How can a small protein grip a surface where charged side chains line an exposed strand, right beside nonpolar groups on a helix? It must make up for the water it strips from polar atoms while fitting closely against hydrophobic ones. The target here is a ubiquitin-like domain-containing protein from Eubacteriales.

Target sequence: MNRERAVIYFTMRLKNGKKREVDLDVPLTITANELVVGLNSAYHLGINTEDIKHCFLKAENPIALLRGNKTLADYKVMNGTRITFVEGEQ

Starting binder: SRERRLRFARRLIERLEKLLEGSTNENIPVLRVVSKETGEKVVIIVVPVKQPSGEIEFYFIIALPKKGEEEAELAEEQQ

Folding the sequences together gives this model.
Amino acid sequence: MNRERAVIYFTMRLKNGKKREVDLDVPLTITANELVVGLNSAYHLGINTEDIKHCFLKAENPIALLRGNKTLADYKVMNGTRITFVEGEQ
Amino acid sequence: SRERRLRFARRLIERLEKLLEGSTNENIPVLRVVSKETGEKVVIIVVPVKQPSGEIEFYFIIALPKKGEEEAELAEEQQ
């Protein structure tokens, strides 16, 4: 069976005040933790492995704090959801 | 366009899923890919997830670099 995917808007707010934006097509069946792992690896967010389980991503449309072992589908992430990582707010 | 890049990337993911079937390699890098037909750039982020069985399920995130962004430079460390 094909996995459901969504196109979301990912924003990284860095400590130097810079903002980076990228469109992501994500599988809805991964968990928030798994999403953080992938993003940390790709964008070098500086998150230690032991800290990942305490990390959250801010979502809008719908509003949620994405964390832990719930899937993106469980959080109702959909096409057009905005997901933000703020460096230093973990 | 975004739609063309997504179609290209999703076809690539289908091939990657078949290639990685049964693989135990947890260290697959971020893949920076350029379509030879269109010159369009996409980034494939591979997330290996170890199952209780010991098997690895691979999830794929597609990142679409924006024109003029330094996104490709962050991914190019693996070249």

All structures are computed, and each change in binding is a model's judgment of the variant's interface, not a measurement. Each trial alters the reference, the best design so far. Residues belong to the binder unless marked as the target's.

Trial 1. What follows from changing isoleucine 13 to leucine, glutamate 57 to leucine, leucine 74 to tyrosine and glutamate 77 to leucine? Helical Ile13 and Leu74 graze target Arg5 and Arg20 respectively, Glu77 hydrogen-bonds to target His44, and strand residue Glu57 has no steady partner.

Prediction: The set is severely damaging in silico. No reliable complex emerges, so contacts cannot explain why.

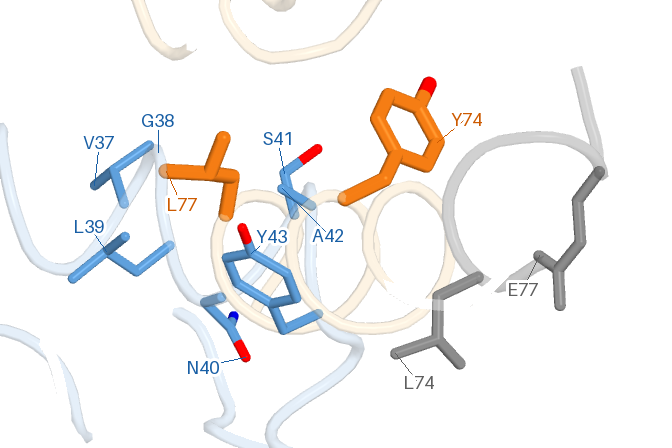
Leucine 74 to tyrosine and glutamate 77 to leucine, overlaid on the reference pose (old side chains gray, new orange), with target Val37 through Tyr43 (blue). Only one of the repeated predictions is pictured each time, with dashes for its possible hydrogen bonds; a bond that most other predictions lack is treated as absent in the text.

Trial 2. What about leucine 12 to valine, isoleucine 28 to valine, valine 49 to histidine and glutamate 76 to leucine? Only Val49, on the second strand, has a steady contact, with target Glu34.

Prediction: Predicted binding is stronger, and this becomes the reference. Loop residue Val28 meets target Ser41 through packing and a backbone hydrogen bond, while His49 hydrogen-bonds to target Glu34. Either could help; helical Val12 and Leu76 make no lasting contact.

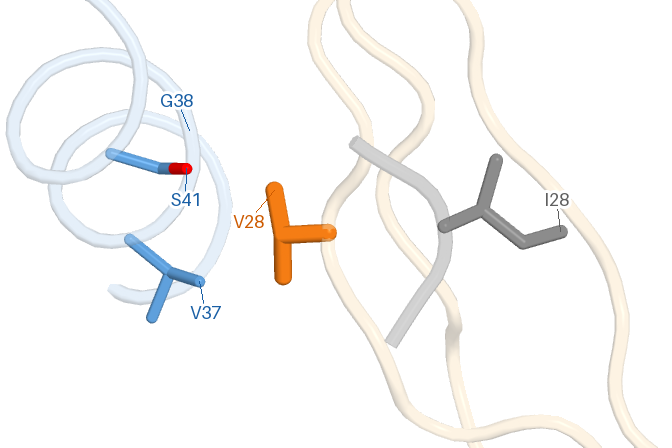
Isoleucine 28 to valine, overlaid on the new pose, with target Val37, Gly38 and Ser41.

Trial 3. How do tyrosine 59 to threonine, phenylalanine 60 to tryptophan and glutamate 77 to histidine fare? On the third strand, Tyr59 covers target Pro27, Thr29, Ile30 and Glu34, and Phe60's backbone hydrogen-bonds to target Arg5. Glu77 is now unengaged.

Prediction: The variant underperforms in silico. Thr59 retains only target Pro27, Trp60 keeps the backbone bond, and His77 meets target His44. Packing lost at Val28, Ile62 and Lys66 may contribute.

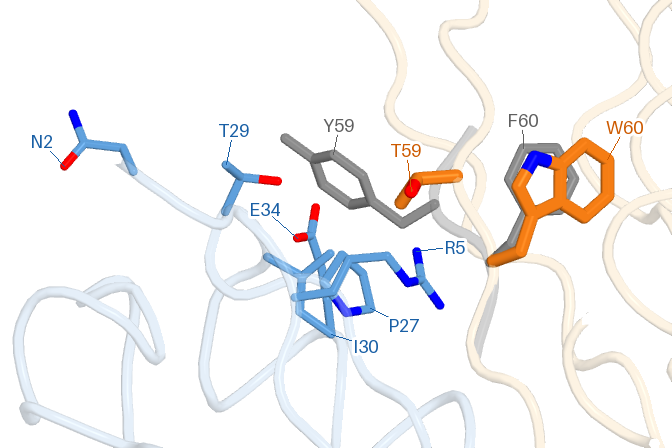
Tyrosine 59 to threonine and phenylalanine 60 to tryptophan, with target Arg5, Pro27 and Ile30.

Trial 4. What comes of tyrosine 59 to phenylalanine, isoleucine 61 to tryptophan, glutamate 70 to proline and glutamate 77 to asparagine? Tyr59 and its strand neighbor Ile61 share target Ile30; neither second-helix glutamate has a steady partner.

Prediction: Computed binding is much weaker. Trp61 reaches widely, including target Leu35, Gly38 and Leu39, but Val28, Val30 and Ile45 lose contacts with that helix. The bulky ring may displace them, and proline may disturb the binder's helix.

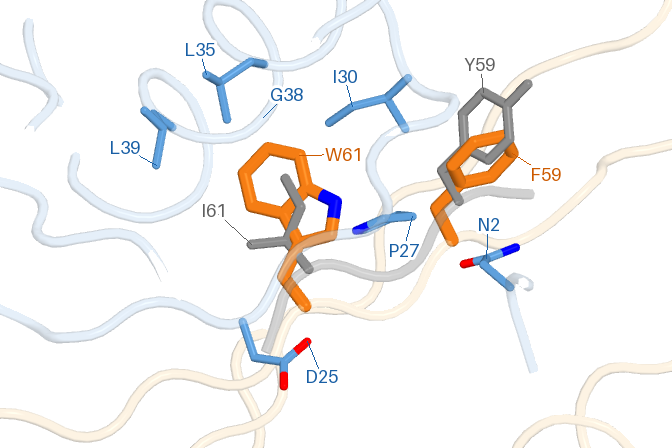
Isoleucine 61 to tryptophan and tyrosine 59 to phenylalanine, with target Pro27, Ile30 and Leu35.

Trial 5. Do histidine 49 to tyrosine, tyrosine 59 to phenylalanine, phenylalanine 60 to tyrosine and isoleucine 61 to methionine suit the site? These strand residues engage target Glu34, the patch around target Ile30, and target Arg5.

Prediction: The calculation strongly disfavors them. Tyr49 only brushes target Glu34, and Met61 extends to target Gly38 and Leu39. The same helix contacts disappear as with tryptophan, again suggesting crowding.

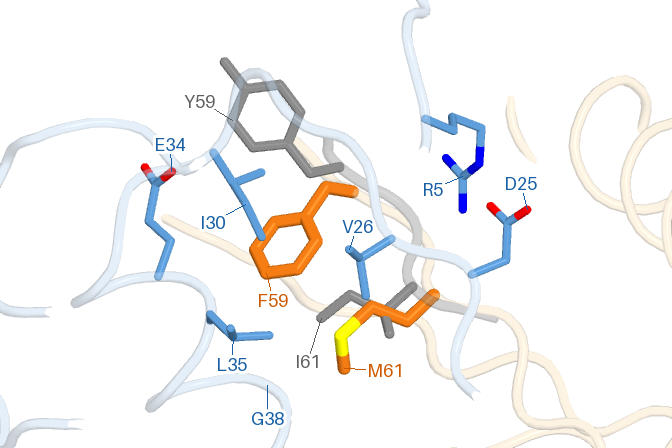
Isoleucine 61 to methionine and tyrosine 59 to phenylalanine, with target Val26, Ile30 and Gly38.

Trial 6. What is the effect of glutamine 51 to leucine, glutamate 69 to aspartate and alanine 72 to glutamate? Loop residue Glu69 skims target Glu21; the others lack steady contacts.

Prediction: The substitutions are predicted to be tolerated but are not kept. On the second helix, Glu72 approaches target Arg20 and Glu73 forms a salt bridge to it. Such exposed pairing may gain little over hydration.

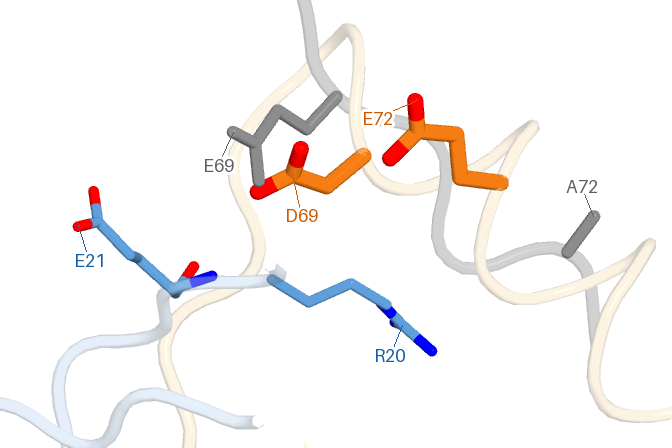
Glutamate 69 to aspartate and alanine 72 to glutamate, with target Arg20 and Glu21.

Trial 7. What happens with arginine 2 to asparagine, valine 47 to tyrosine, isoleucine 62 to lysine and leucine 64 to histidine? First-helix Arg2 forms a salt bridge with target Asp23, and Val47 rests on target Glu34. Ile62 and Leu64 pair backbone to backbone with target Asp25 and Asp23.

Prediction: The predicted effect is strongly negative, with no dependable binding arrangement. Disrupted strand pairing is one possibility, but no substitution is isolated.

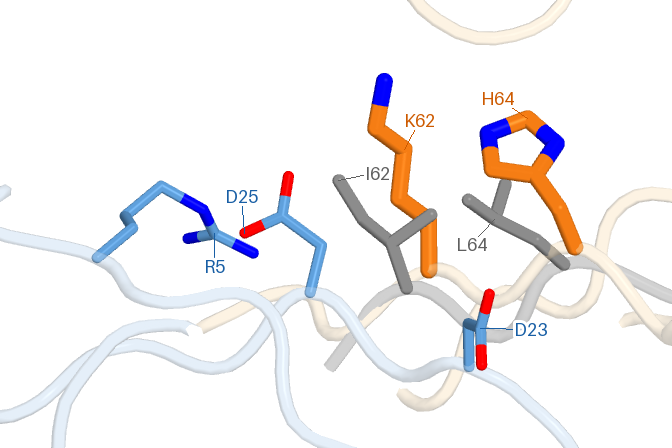
Isoleucine 62 to lysine and leucine 64 to histidine, with target Arg5, Asp23 and Asp25.

Trial 8. How about isoleucine 61 to serine, glutamate 69 to asparagine and glutamate 77 to serine? Among these, only Ile61 has a firm contact, with target Ile30.

Prediction: Modelled binding is weaker. Ser61 makes only glancing contacts, and Val28 releases target Ser41. A small polar side chain probably fills this nonpolar patch poorly.

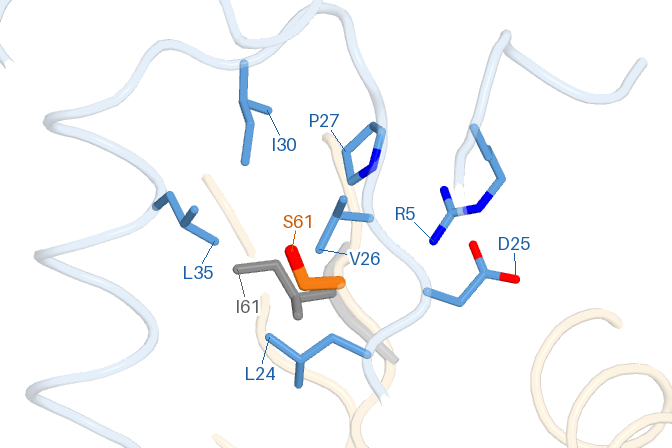
Isoleucine 61 to serine, with target Val26, Ile30 and Leu35.

Trial 9. What do lysine 41 to leucine, tyrosine 59 to asparagine and alanine 72 to glutamate do? Tyr59 lies across target Pro27, Thr29, Ile30 and Glu34; second-strand Lys41 and helical Ala72 are unengaged.

Prediction: The variant outperforms the reference in silico and replaces it. Asn59 keeps only target Ile30, Glu72 leans on target Arg20, and Leu41 stays unengaged. Ile61 gains target Val26 and Leu35, while Arg32 hydrogen-bonds to the backbone of target Ala42. The sheet may be seated better. Glu72 brings no gain in trial 6, so it seems insufficient alone.

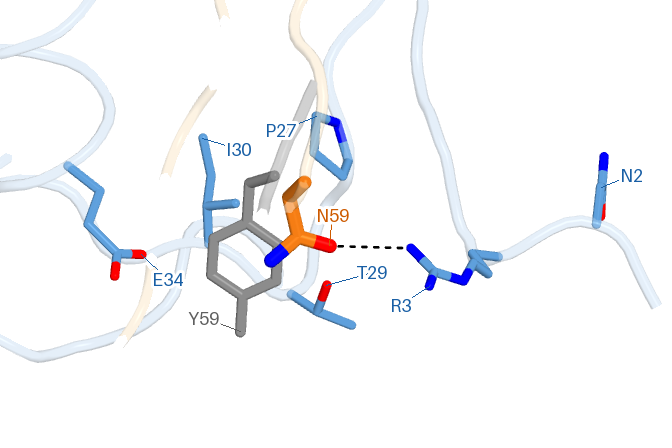
Tyrosine 59 to asparagine, with target Pro27, Thr29, Ile30 and Glu34.

Trial 10. Where do phenylalanine 60 to tyrosine, leucine 64 to tyrosine, glutamate 73 to methionine and glutamine 79 to serine lead? Phe60 and Leu64 supply backbone bonds, Glu73 engages target Arg20 and Tyr43, and terminal Gln79 touches target His44.

Prediction: The calculation disfavors this set. The backbone bonds survive, but Met73 cannot replace glutamate's salt bridge and hydrogen bond, Ser79 disengages, and Arg10 loses target Asp25. These polar losses plausibly outweigh Tyr64's added packing.

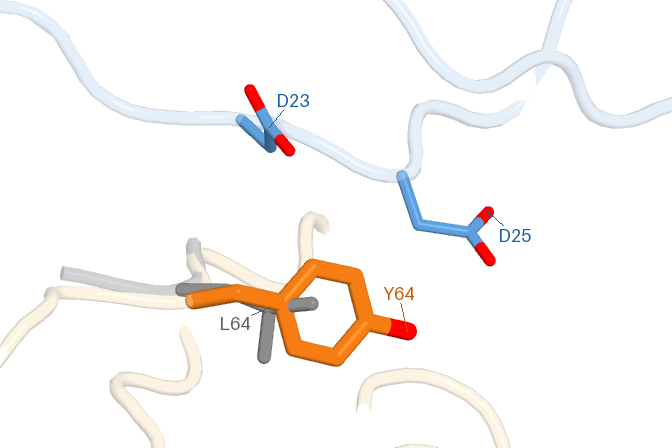
Leucine 64 to tyrosine, with target Asp23 and Asp25.

Trial 11. What results from valine 47 to histidine, proline 48 to glycine, leucine 64 to methionine and leucine 76 to isoleucine? Second-strand Val47 and, faintly, Pro48 touch target Glu34. Leu64 pairs with target Asp23, and Leu76 now rests against target Tyr43 and His44.

Prediction: Predicted binding is far weaker. Met64 adds packing, but the binder shifts, Ile76 disengages and Val30 leaves the target helix. A more polar, flexible second strand may be responsible.

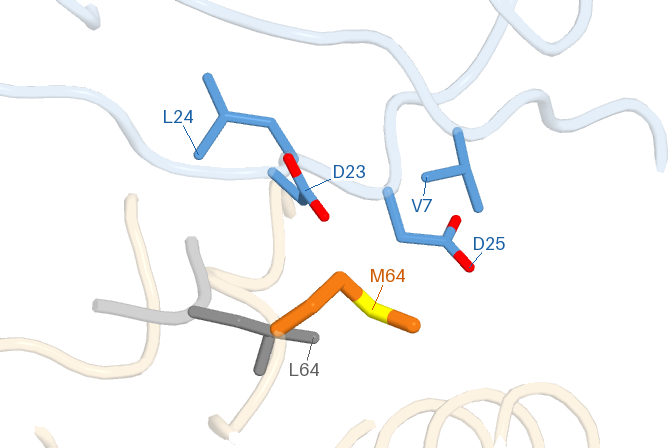
Leucine 64 to methionine, with target Val7, Asp23, Leu24 and Asp25.

Trial 12. How does the binder take arginine 2 to isoleucine, arginine 32 to valine, phenylalanine 60 to valine and glutamine 79 to asparagine? Their respective target partners include Asp23, Ala42, Arg5 and His44.

Prediction: It underperforms badly in silico. Val60 preserves the backbone bond, but Ile2 scarcely reaches target Asp23, and Val32 and Asn79 lose contact. Short nonpolar groups cannot supply the arginines' polar bonds, a likely cost.

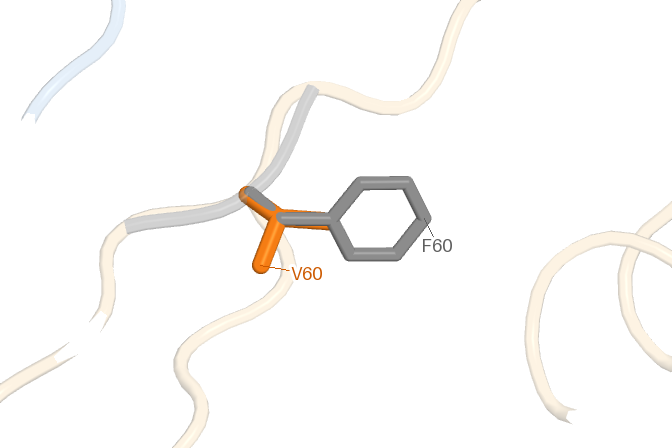
Phenylalanine 60 to valine, with no target residue near enough to draw.

Trial 13. What about arginine 32 to lysine, isoleucine 61 to alanine, isoleucine 62 to valine and leucine 76 to tyrosine? These contact, in order, target Ala42, the patch around target Val26, target Asp25, and target Tyr43 and His44.

Prediction: The combination is predicted to be damaging. Lys32 and Tyr76 disengage, Ala61 hardly reaches its patch, and Val62 keeps only backbone pairing. As with serine, position 61 may be underfilled.

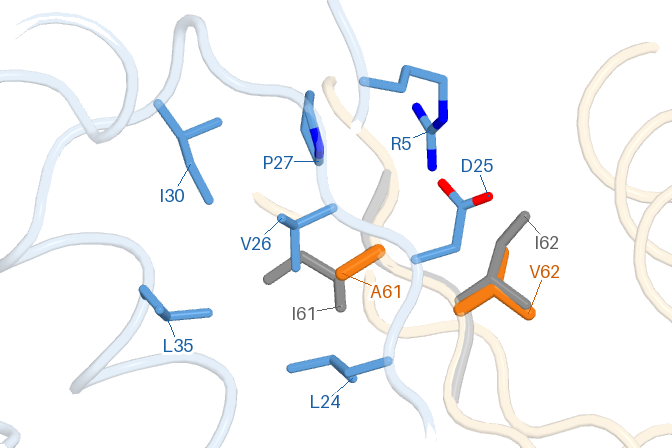
Isoleucine 61 to alanine and isoleucine 62 to valine, with target Asp25, Val26, Ile30 and Leu35.

Trial 14. What follows arginine 2 to leucine, arginine 32 to isoleucine, alanine 63 to lysine and glutamine 79 to serine? The arginines hold target Asp23 and Ala42, Gln79 meets target His44, and third-strand Ala63 grazes target Asp23, Leu24 and Tyr43.

Prediction: Expected binding is much weaker, and no credible pose remains. Lost arginine bonds or a cramped lysine could explain it.

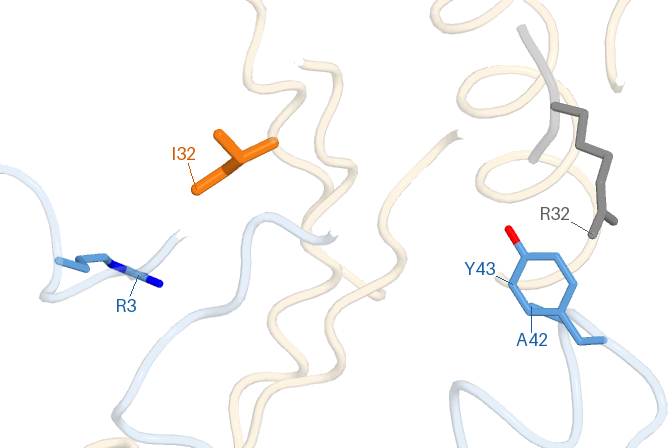
Arginine 32 to isoleucine, overlaid on the reference pose, with target Arg3, Ala42 and Tyr43.

Trial 15. How do arginine 10 to histidine, glutamate 17 to tyrosine, arginine 32 to glycine and leucine 64 to glutamate fare? On the first helix, Arg10 bridges to target Asp25 near like-charged target Arg5, while Glu17 is free. Arg32 and Leu64 bond to the target's backbone.

Prediction: They are heavily disfavored by the calculation. His10 and Tyr17 find target Arg5 and Met1, but both arginines' bonds vanish and Glu64 sits beside target Asp23, where repulsion probably adds a penalty.

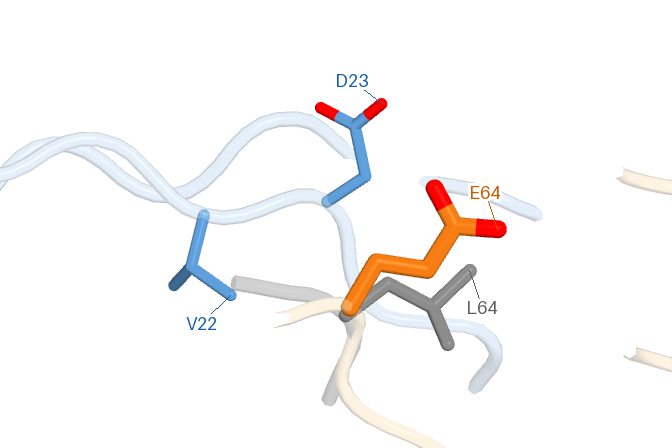
Leucine 64 to glutamate, with target Val22 and Asp23.

Trial 16. What comes of glutamate 21 to arginine, glutamate 26 to leucine, valine 34 to isoleucine and histidine 49 to valine? His49 hydrogen-bonds to target Glu34; the loop glutamates and first-strand Val34 lack steady partners.

Prediction: Predicted binding is essentially unchanged, and the reference stays. Val49 still lies against target Glu34, suggesting that histidine's hydrogen bond is dispensable.

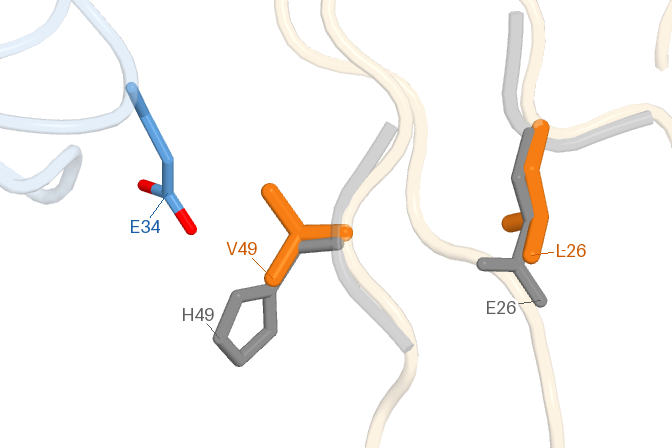
Histidine 49 to valine and glutamate 26 to leucine, with target Glu34.

Trial 17. What happens with arginine 2 to proline, asparagine 59 to tyrosine, phenylalanine 60 to leucine and leucine 64 to alanine? Arg2 engages target Val7 and Asp23, Asn59 touches target Ile30, and the others make backbone bonds.

Prediction: The predicted effect is negative. The backbone bonds persist, but Pro2 has no partner. Tyr59 regains target Pro27 and Glu34 while Ile61 loses target Leu35, hinting that the ring interferes with its neighbor's fit.

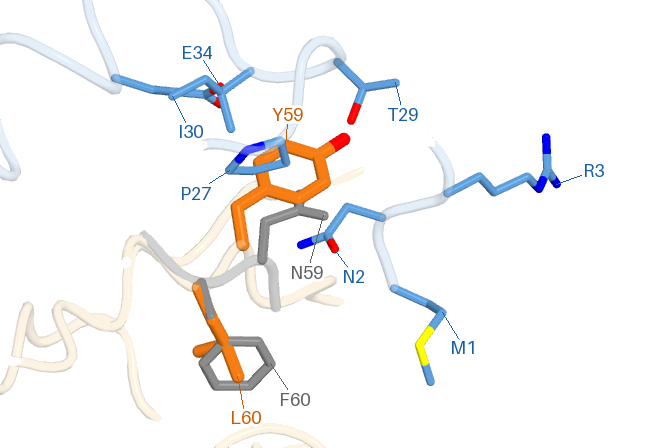
Asparagine 59 to tyrosine and phenylalanine 60 to leucine, with target Pro27, Ile30 and Glu34.

The best design carries the substitutions of trials 2 and 9, with a confidently modelled interface and stronger predicted binding than the start: SRERRLRFARRVIERLEKLLEGSTNENVPVLRVVSKETGELVVIIVVPHKQPSGEIEFNFIIALPKKGEEEEELALEQQ

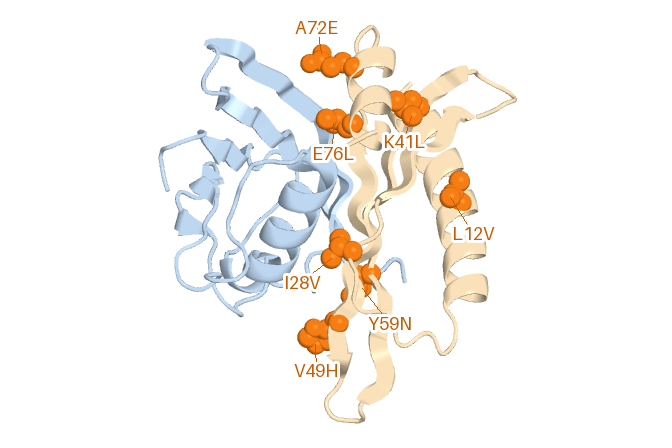
The final complex, with the target pale blue, the binder pale orange and substituted side chains as orange spheres.

The predictions favor a binder strand that pairs with target Asp23 and Asp25 through the backbone of Leu64 and Ile62. Isoleucine at 61 suits target Val26, Ile30 and Leu35, with compact asparagine at 59. Modest nonpolar side chains at 28, 30, 45 and 47 cover the target helix, and 49 accepts histidine or valine. Around this core, the favored design has arginines at 2 and 10 for the target aspartates, Arg32 for the backbone of target Ala42, glutamates near target Arg20, and Leu76 against target Tyr43 and His44.

The calculations disfavor sets that enlarge, lengthen or shrink residue 61, remove those arginines, or place an acid beside target Asp23. Because every trial combines substitutions, each of these preferences remains an inference.